Scientist: How does a binder grip a helical surface where small nonpolar side chains lie among arginines and aspartates, beside a partly polar loop? The target is an ANTAR domain-containing protein from Thiomonas.

Target sequence: MISRLEAAQRVIAMARLGRKPTRDAARQTLDMIDLAENQLKRHSGSGVFDLSAARAAAAVLALDHLPNEATCIGAVRVLGWTISQLRENDPA

Starting 87-residue minibinder: SIDYENFTEEDAERLKEQYKNSSDPIEDMIAFLAKFPEGMEALLDVIDEAEEDEDLSDDEIEKKLYKVSTKNMEILLRQAKRRKAAA

This is the structural model for those sequences.
Amino acid sequence: MISRLEAAQRVIAMARLGRKPTRDAARQTLDMIDLAENQLKRHSGSGVFDLSAARAAAAVLALDHLPNEATCIGAVRVLGWTISQLRENDPA
Amino acid sequence: SIDYENFTEEDAERLKEQYKNSSDPIEDMIAFLAKFPEGMEALLDVIDEAEEDEDLSDDEIEKKLYKVSTKNMEILLRQAKRRKAAA
């Protein structure tokens, strides 16, 4: 899970710099975020983790657009926070 | 900040006005649809269509997103009315 979230974060960080992924990579990024959010809901319950900002950024990319800077920043931040929480909540 | 469990007609009108006046209405509609499961399903359908038809213009994508966004606003309004009636 963490490695998928880190991969998604890298794609969005590069998009902030103007580097568009392929359409397949954008769709894969969206799917990885959605899968991770569903897994988080099973572990922590609904409403604890909200990855919608990251999903929105990946969906913009999947439609062959670059998200604006604020969207990319918000997405990278929520992914970073989520990764940190996963490392703390499951240290073993 | 919209309460999707208590979505109101005022929220719907605010969003429609936002999209009308936005410099990037595609991104605004995606942000809305990504907030709830039914919206995300509709968004994925639009993405699937865009994958199948590489020649869709930004205008065509915007029209598709607006159509699904307004449909989902109606769904959210109906769901909010049911929750209020059940409480």

Colleague: It has to cover the nonpolar surface while accommodating the charges around it. All the structures and binding effects here are computed; none are measured.

Scientist: Taking the starting design as the reference, is the predicted effect of L43N on affinity positive, negative or null?

Colleague: Strongly negative. Leu43, on the binder's third helix, rests against target Ala59. With asparagine, no reliable bound arrangement emerges. A polar amide probably suits this nonpolar spot poorly.

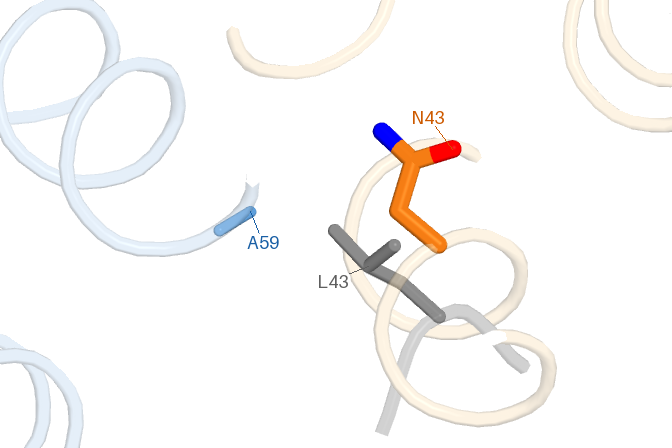
L43N beside target Ala59, with the old side chain gray, the new one orange and the target blue. These views use one predicted model apiece and draw its polar contacts as dashes; the text counts only contacts that most of the models share.

Scientist: Is A34Y expected to increase affinity?

Colleague: No, a large decrease is expected. Ala34, on the binder's second helix, touches target Ala56, and its backbone hydrogen-bonds to Arg55. The tyrosine variant cannot be placed with confidence, perhaps because such a close approach leaves no room for a ring.

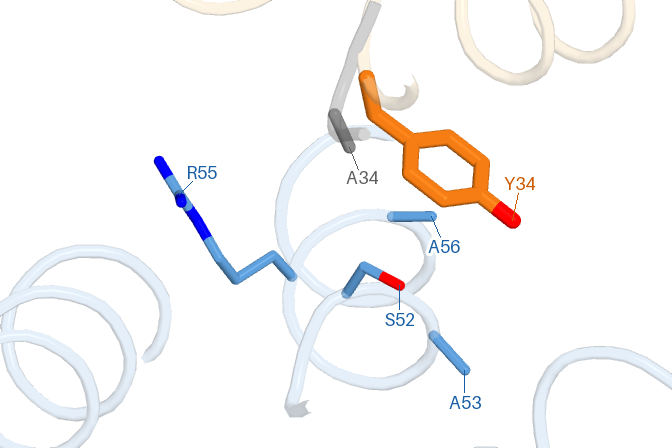
A34Y with target Ser52, Ala53, Arg55 and Ala56.

Scientist: What's E27P likely to do to binding?

Colleague: Likely diminish it. Glu27, also on the second helix, lies against target Val60, Pro67 and Asn68, hydrogen-bonding to Thr71 and to Asn68's side chain and backbone. Proline's side chain cannot make those bonds and may disturb the helix, though the variant's placement is too uncertain to tell.

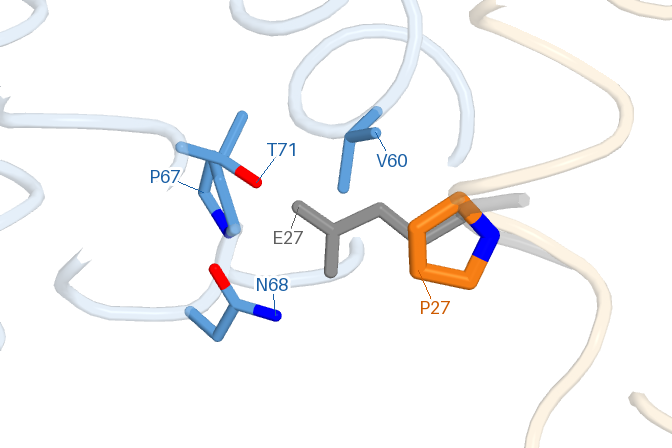
E27P with target Val60, Pro67, Asn68 and Thr71.

Scientist: Does I30V make the modelled binder less effective?

Colleague: No, more effective. Ile30, on the second helix, touches target Ala56, Ala59, Val60 and Leu63; valine keeps only Ala56 and Val60. Meanwhile, target His65 trades a hydrogen bond with binder Asp58 for one with binder Asp24, and gains contact with Ile26. The smaller side chain may let the helix settle better. This variant becomes the reference.

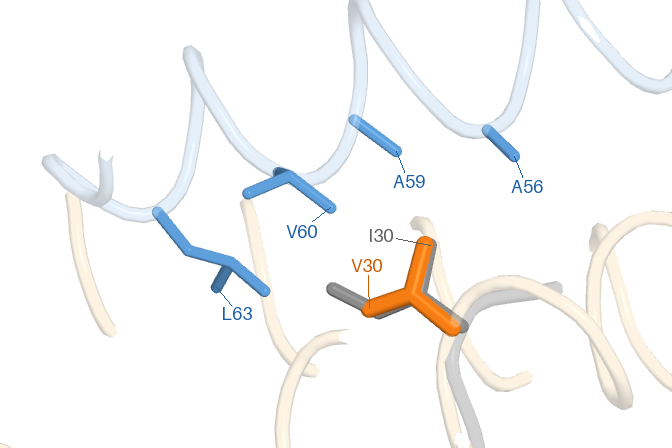
I30V with target Ala56, Ala59, Val60 and Leu63.

Scientist: If the Y66M variant were built, would it beat the reference?

Colleague: Probably not; they're predicted to be about even. Neither side chain at this position on the binder's fourth helix makes lasting contact with the target.

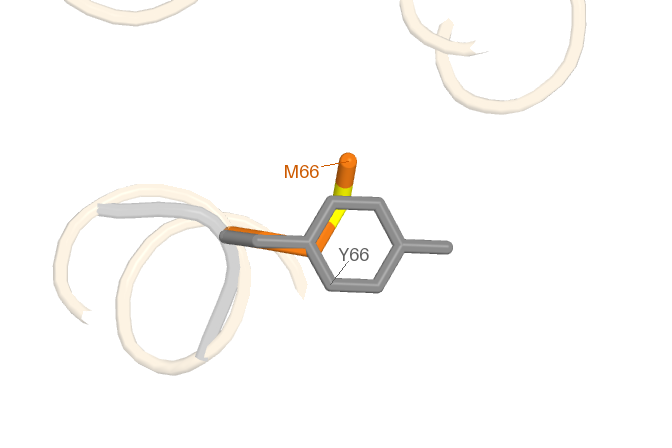
Y66M, with no target residue near enough to draw.

Scientist: Is the predicted effect of E51D positive, negative or null?

Colleague: Essentially null. Glu51, on the third helix, forms a salt bridge with target Arg27. The shorter aspartate pairs with target Arg23 instead, near the like-charged target Asp24. One bridge seems to substitute for the other, and the reference keeps glutamate.

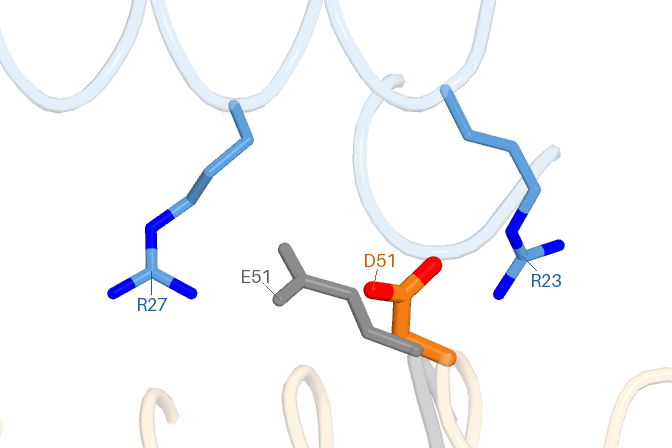
E51D with target Arg23 and Arg27.

Scientist: Is E51R expected to increase affinity?

Colleague: No, a large decrease is expected. Arginine forms a salt bridge with target Asp24, but presses against target Arg27, glutamate's former partner. Repulsion there plausibly outweighs the new pairing.

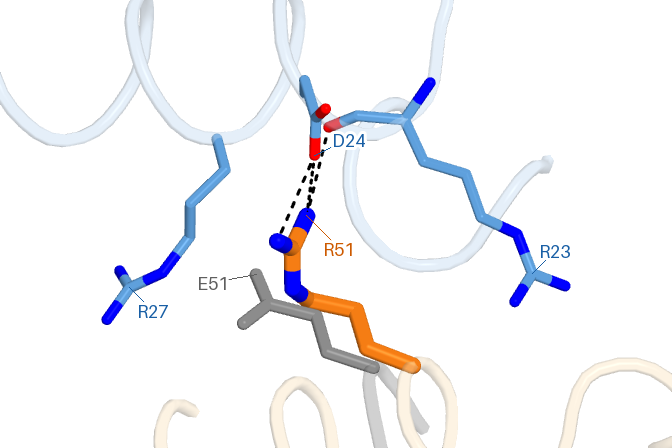
E51R with target Arg23, Asp24 and Arg27.

Scientist: What's L44Y likely to do to binding?

Colleague: Likely enhance it. Leu44, on the third helix, only grazes target Arg27 and Leu30. Tyrosine lies against both and hydrogen-bonds to Asp31 and Asp34, so a ring with a polar tip appears to suit this mixed surface. Binder Leu65 also reaches target Leu63, while Met40 loses target Leu30 and Leu43 loses Ala59. The reference now carries I30V and L44Y.

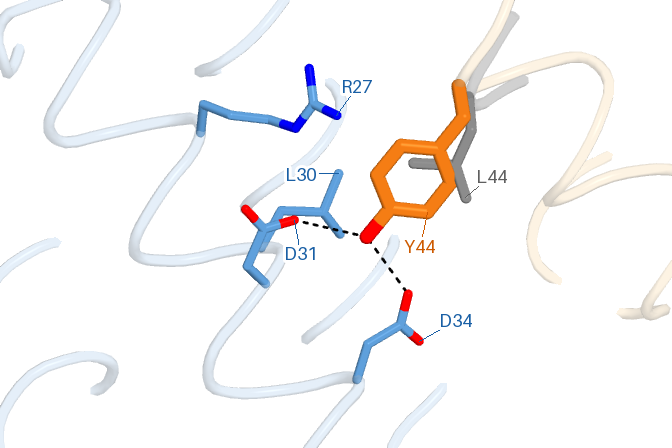
L44Y with target Arg27, Leu30, Asp31 and Asp34.

Scientist: Does E54P make the modelled binder less effective?

Colleague: No, about equally effective. Glu54, in a binder loop, just brushes target Arg23. With proline, the backbone hydrogen-bonds to that arginine, but without evident benefit, so the edit is left out.

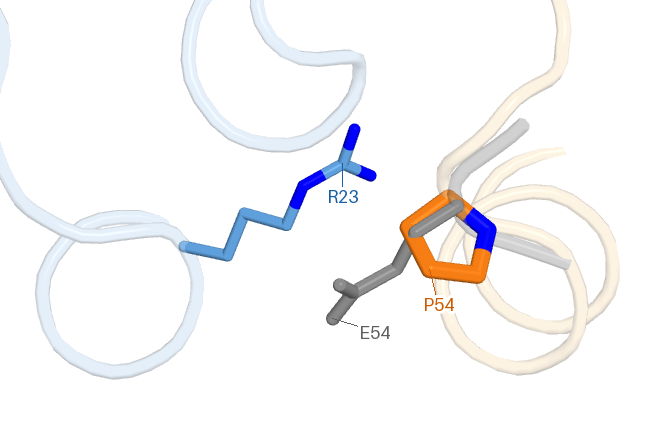
E54P beside target Arg23.

Scientist: Would Y66M, built on this newer reference, beat it?

Colleague: Probably not; the prediction is again a tie. Tyrosine and methionine both still lack a persistent partner on the target.

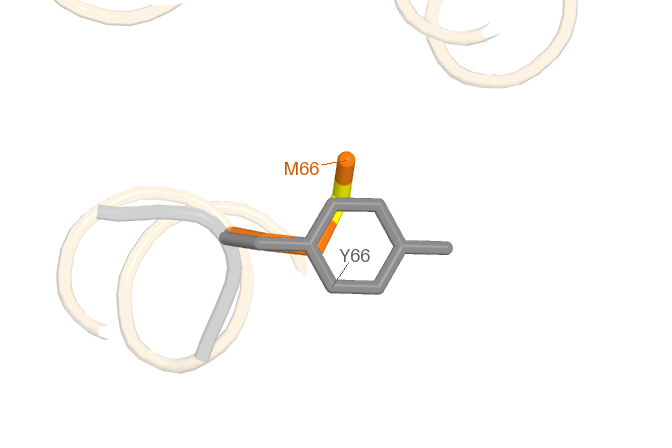
Y66M, with no target residue within drawing range.

Scientist: Together, do A31V and E54P have a positive, negative or null predicted effect?

Colleague: Roughly null. Before and after, binder position 31, on the second helix, only skims target Ala56, as position 54 does Arg23. Elsewhere, binder Val30 and Glu51 gain contact with target Ala59 and Arg27, respectively. Binder Ile61 and Leu65 leave target Leu63, and binder Asp24 loses its bond to His65. These shifts may cancel; the reference stands.

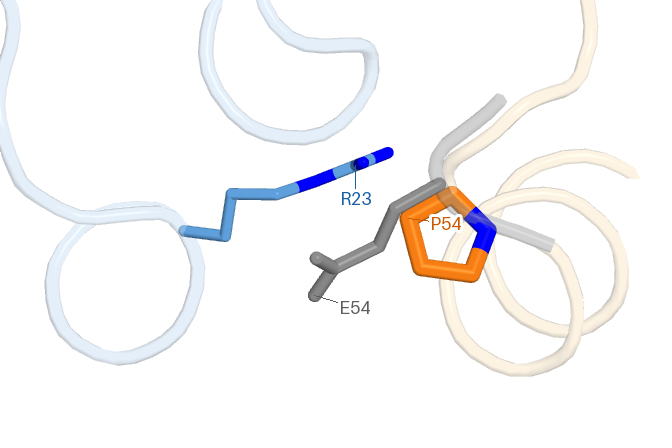
E54P beside target Arg23, in the variant that also carries A31V.

Scientist: Are E27D and E51D together expected to increase affinity?

Colleague: Yes, an increase is expected. Binder Asp27 gives up target Val60 and the bond to Asn68's side chain, but still touches Pro67 and Asn68 and bonds to Asn68's backbone and Thr71. Binder Asp24 switches from His65 to Asn68, and Val46 meets target Leu63. Asp51 loses the Arg27 bridge and hardly reaches Arg23. This variant alone cannot divide the credit, and both edits enter the reference.

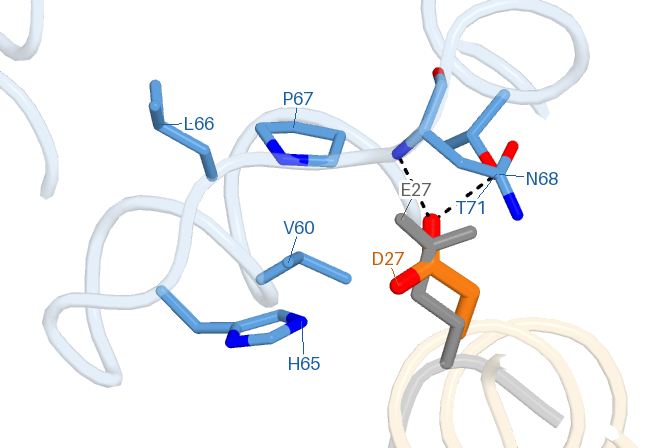
E27D with target Val60, Pro67, Asn68 and Thr71, in the variant that also carries E51D.

Scientist: What's the reversal, D27E, likely to do by itself?

Colleague: Likely diminish binding. Glutamate recovers target Val60 and the extra bond to Asn68, but binder Asp24 returns from Asn68 to His65, and Val46 leaves target Leu63. This isolates aspartate as the better choice at 27 in this background. Its shorter reach may let binder Asp24 share Asn68.

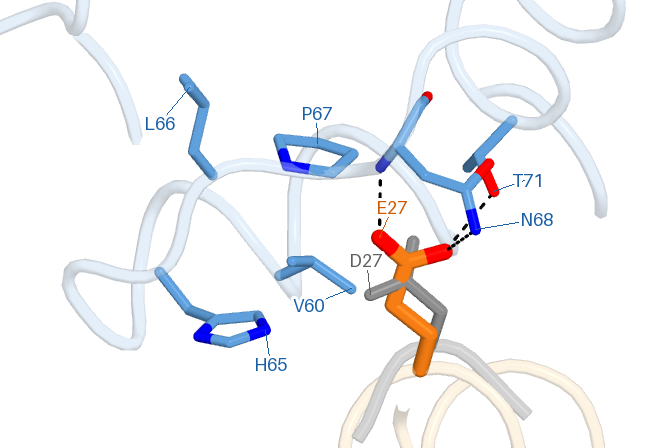
D27E with target Val60, His65, Pro67, Asn68 and Thr71.

Scientist: Do D27E and A50Y together make the modelled binder less effective?

Colleague: Yes, much less. Glu27 regains the same contacts, and binder Asp24 and Val46 again lose Asn68 and Leu63. Ala50, on the third helix, hydrogen-bonds through its backbone to target Arg23. Tyrosine keeps that bond, touches Arg23, Leu63 and Asp64, and bonds to Asp64. The drop exceeds that of D27E alone, suggesting a cost for tyrosine in this combination, which its added contacts don't explain.

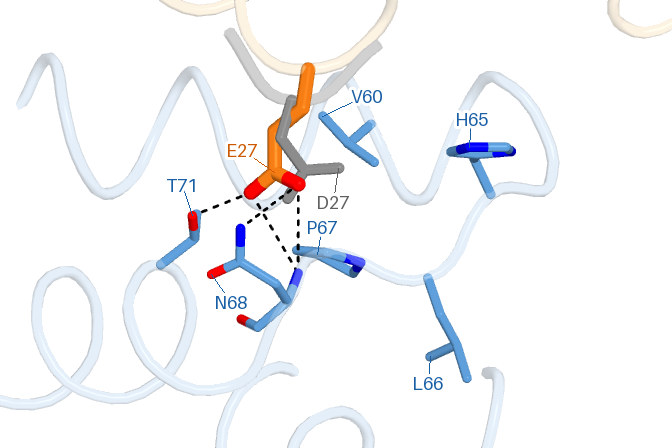
D27E with target Val60, Pro67, Asn68 and Thr71, in the variant that also carries A50Y.

Scientist: If a variant with V30F and Y44K were built, would it beat the reference?

Colleague: Probably not; it's predicted to fall far short. Phe30 keeps target Val60 but trades Ala56 for Ala59 and Leu63. Lys44 makes a salt bridge with target Asp34, giving up tyrosine's contacts with Arg27, Leu30 and Asp31. Binder Ala34 and Leu43 gain contact with target Ser52 and Ala59, but Ile26 loses His65, and Val46 and Leu65 lose Leu63. Crowding at 30, the missing ring at 44, or both could be responsible.

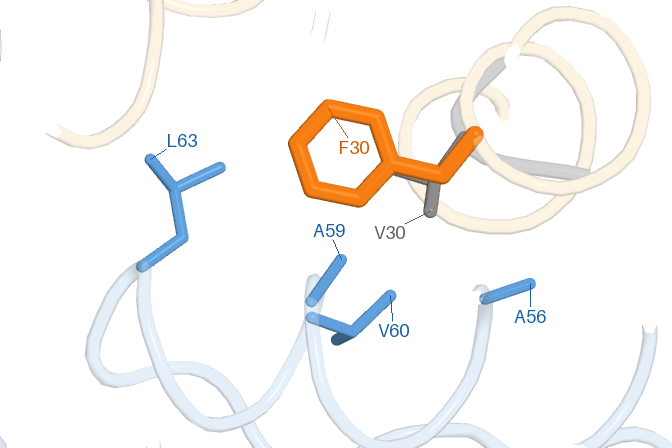
V30F with target Ala56, Ala59, Val60 and Leu63, in the variant that also carries Y44K.

Scientist: Is the predicted effect of L15V positive, negative or null?

Colleague: About null. Neither side chain, on the binder's first helix, holds on to the target. Binder Val46 slips off target Leu63 without apparent cost, and the reference is unchanged.

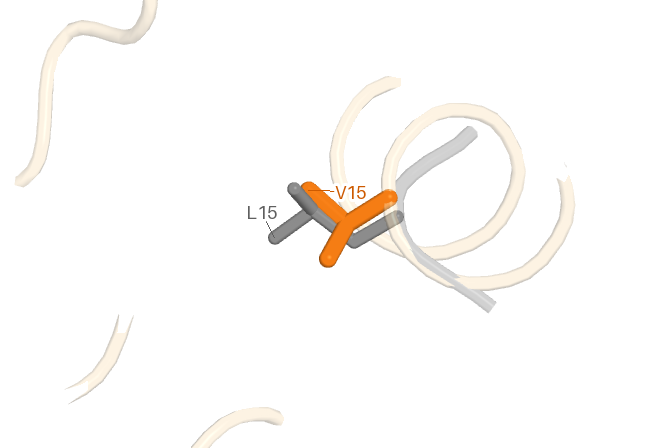
L15V, with no target residue near enough to show.

Scientist: Are A50Y and E54P together expected to increase affinity?

Colleague: No, little change is expected. Tyr50 again touches target Arg23, Leu63 and Asp64 and bonds to Asp64, but lacks alanine's backbone bond to Arg23. Pro54, like glutamate, scarcely meets Arg23. Binder Val46 loses Leu63, and Asp58 loses its bond to His65. Tyrosine at 50 thus seems tolerable in this setting, but neither edit is kept.

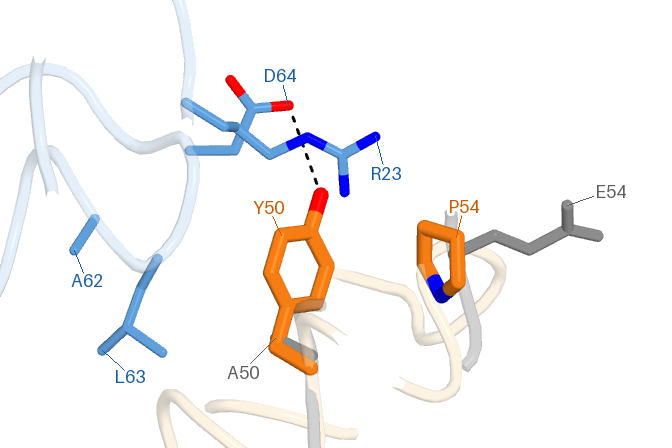
A50Y and E54P with target Arg23, Ala62, Leu63 and Asp64.

Scientist: Which design comes out best overall?

Colleague: The one carrying E27D, I30V, L44Y and E51D. It is predicted to bind far better than the start, with a confidently modelled interface.

Final sequence: SIDYENFTEEDAERLKEQYKNSSDPIDDMVAFLAKFPEGMEALYDVIDEADEDEDLSDDEIEKKLYKVSTKNMEILLRQAKRRKAAA

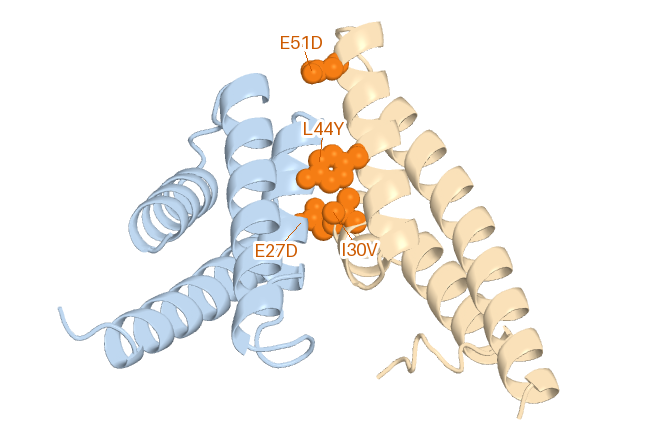
The final complex, with the target pale blue, the binder pale orange and the side chains that differ from the start as orange spheres.

Scientist: So what does this target want from a binder?

Colleague: The predictions favor compact nonpolar side chains facing target Ala56 and Val60: valine at binder position 30 and alanine at 34. They favor tyrosine at 44, covering target Arg27 and Leu30 while bonding to Asp31 and Asp34. At 27 they prefer aspartate, which engages the target's Asn68 loop alongside binder Asp24.

Around these, binder Ile47, Ile61 and Leu65 cover target Leu63, while Lys35 and Asp48 pair with target Asp50 and Arg27, although no variant edits those positions. Either acid appears acceptable at 51, and the edits at 15, 31, 54 and 66 show no clear gain.

The predictions argue against asparagine at 43, tyrosine at 34, proline at 27, arginine at 51, and the pairs V30F with Y44K and D27E with A50Y. An extra contact is no guarantee: at both 27 and 30, they favor a shorter side chain that touches less of the target, apparently because its neighbors then fit better.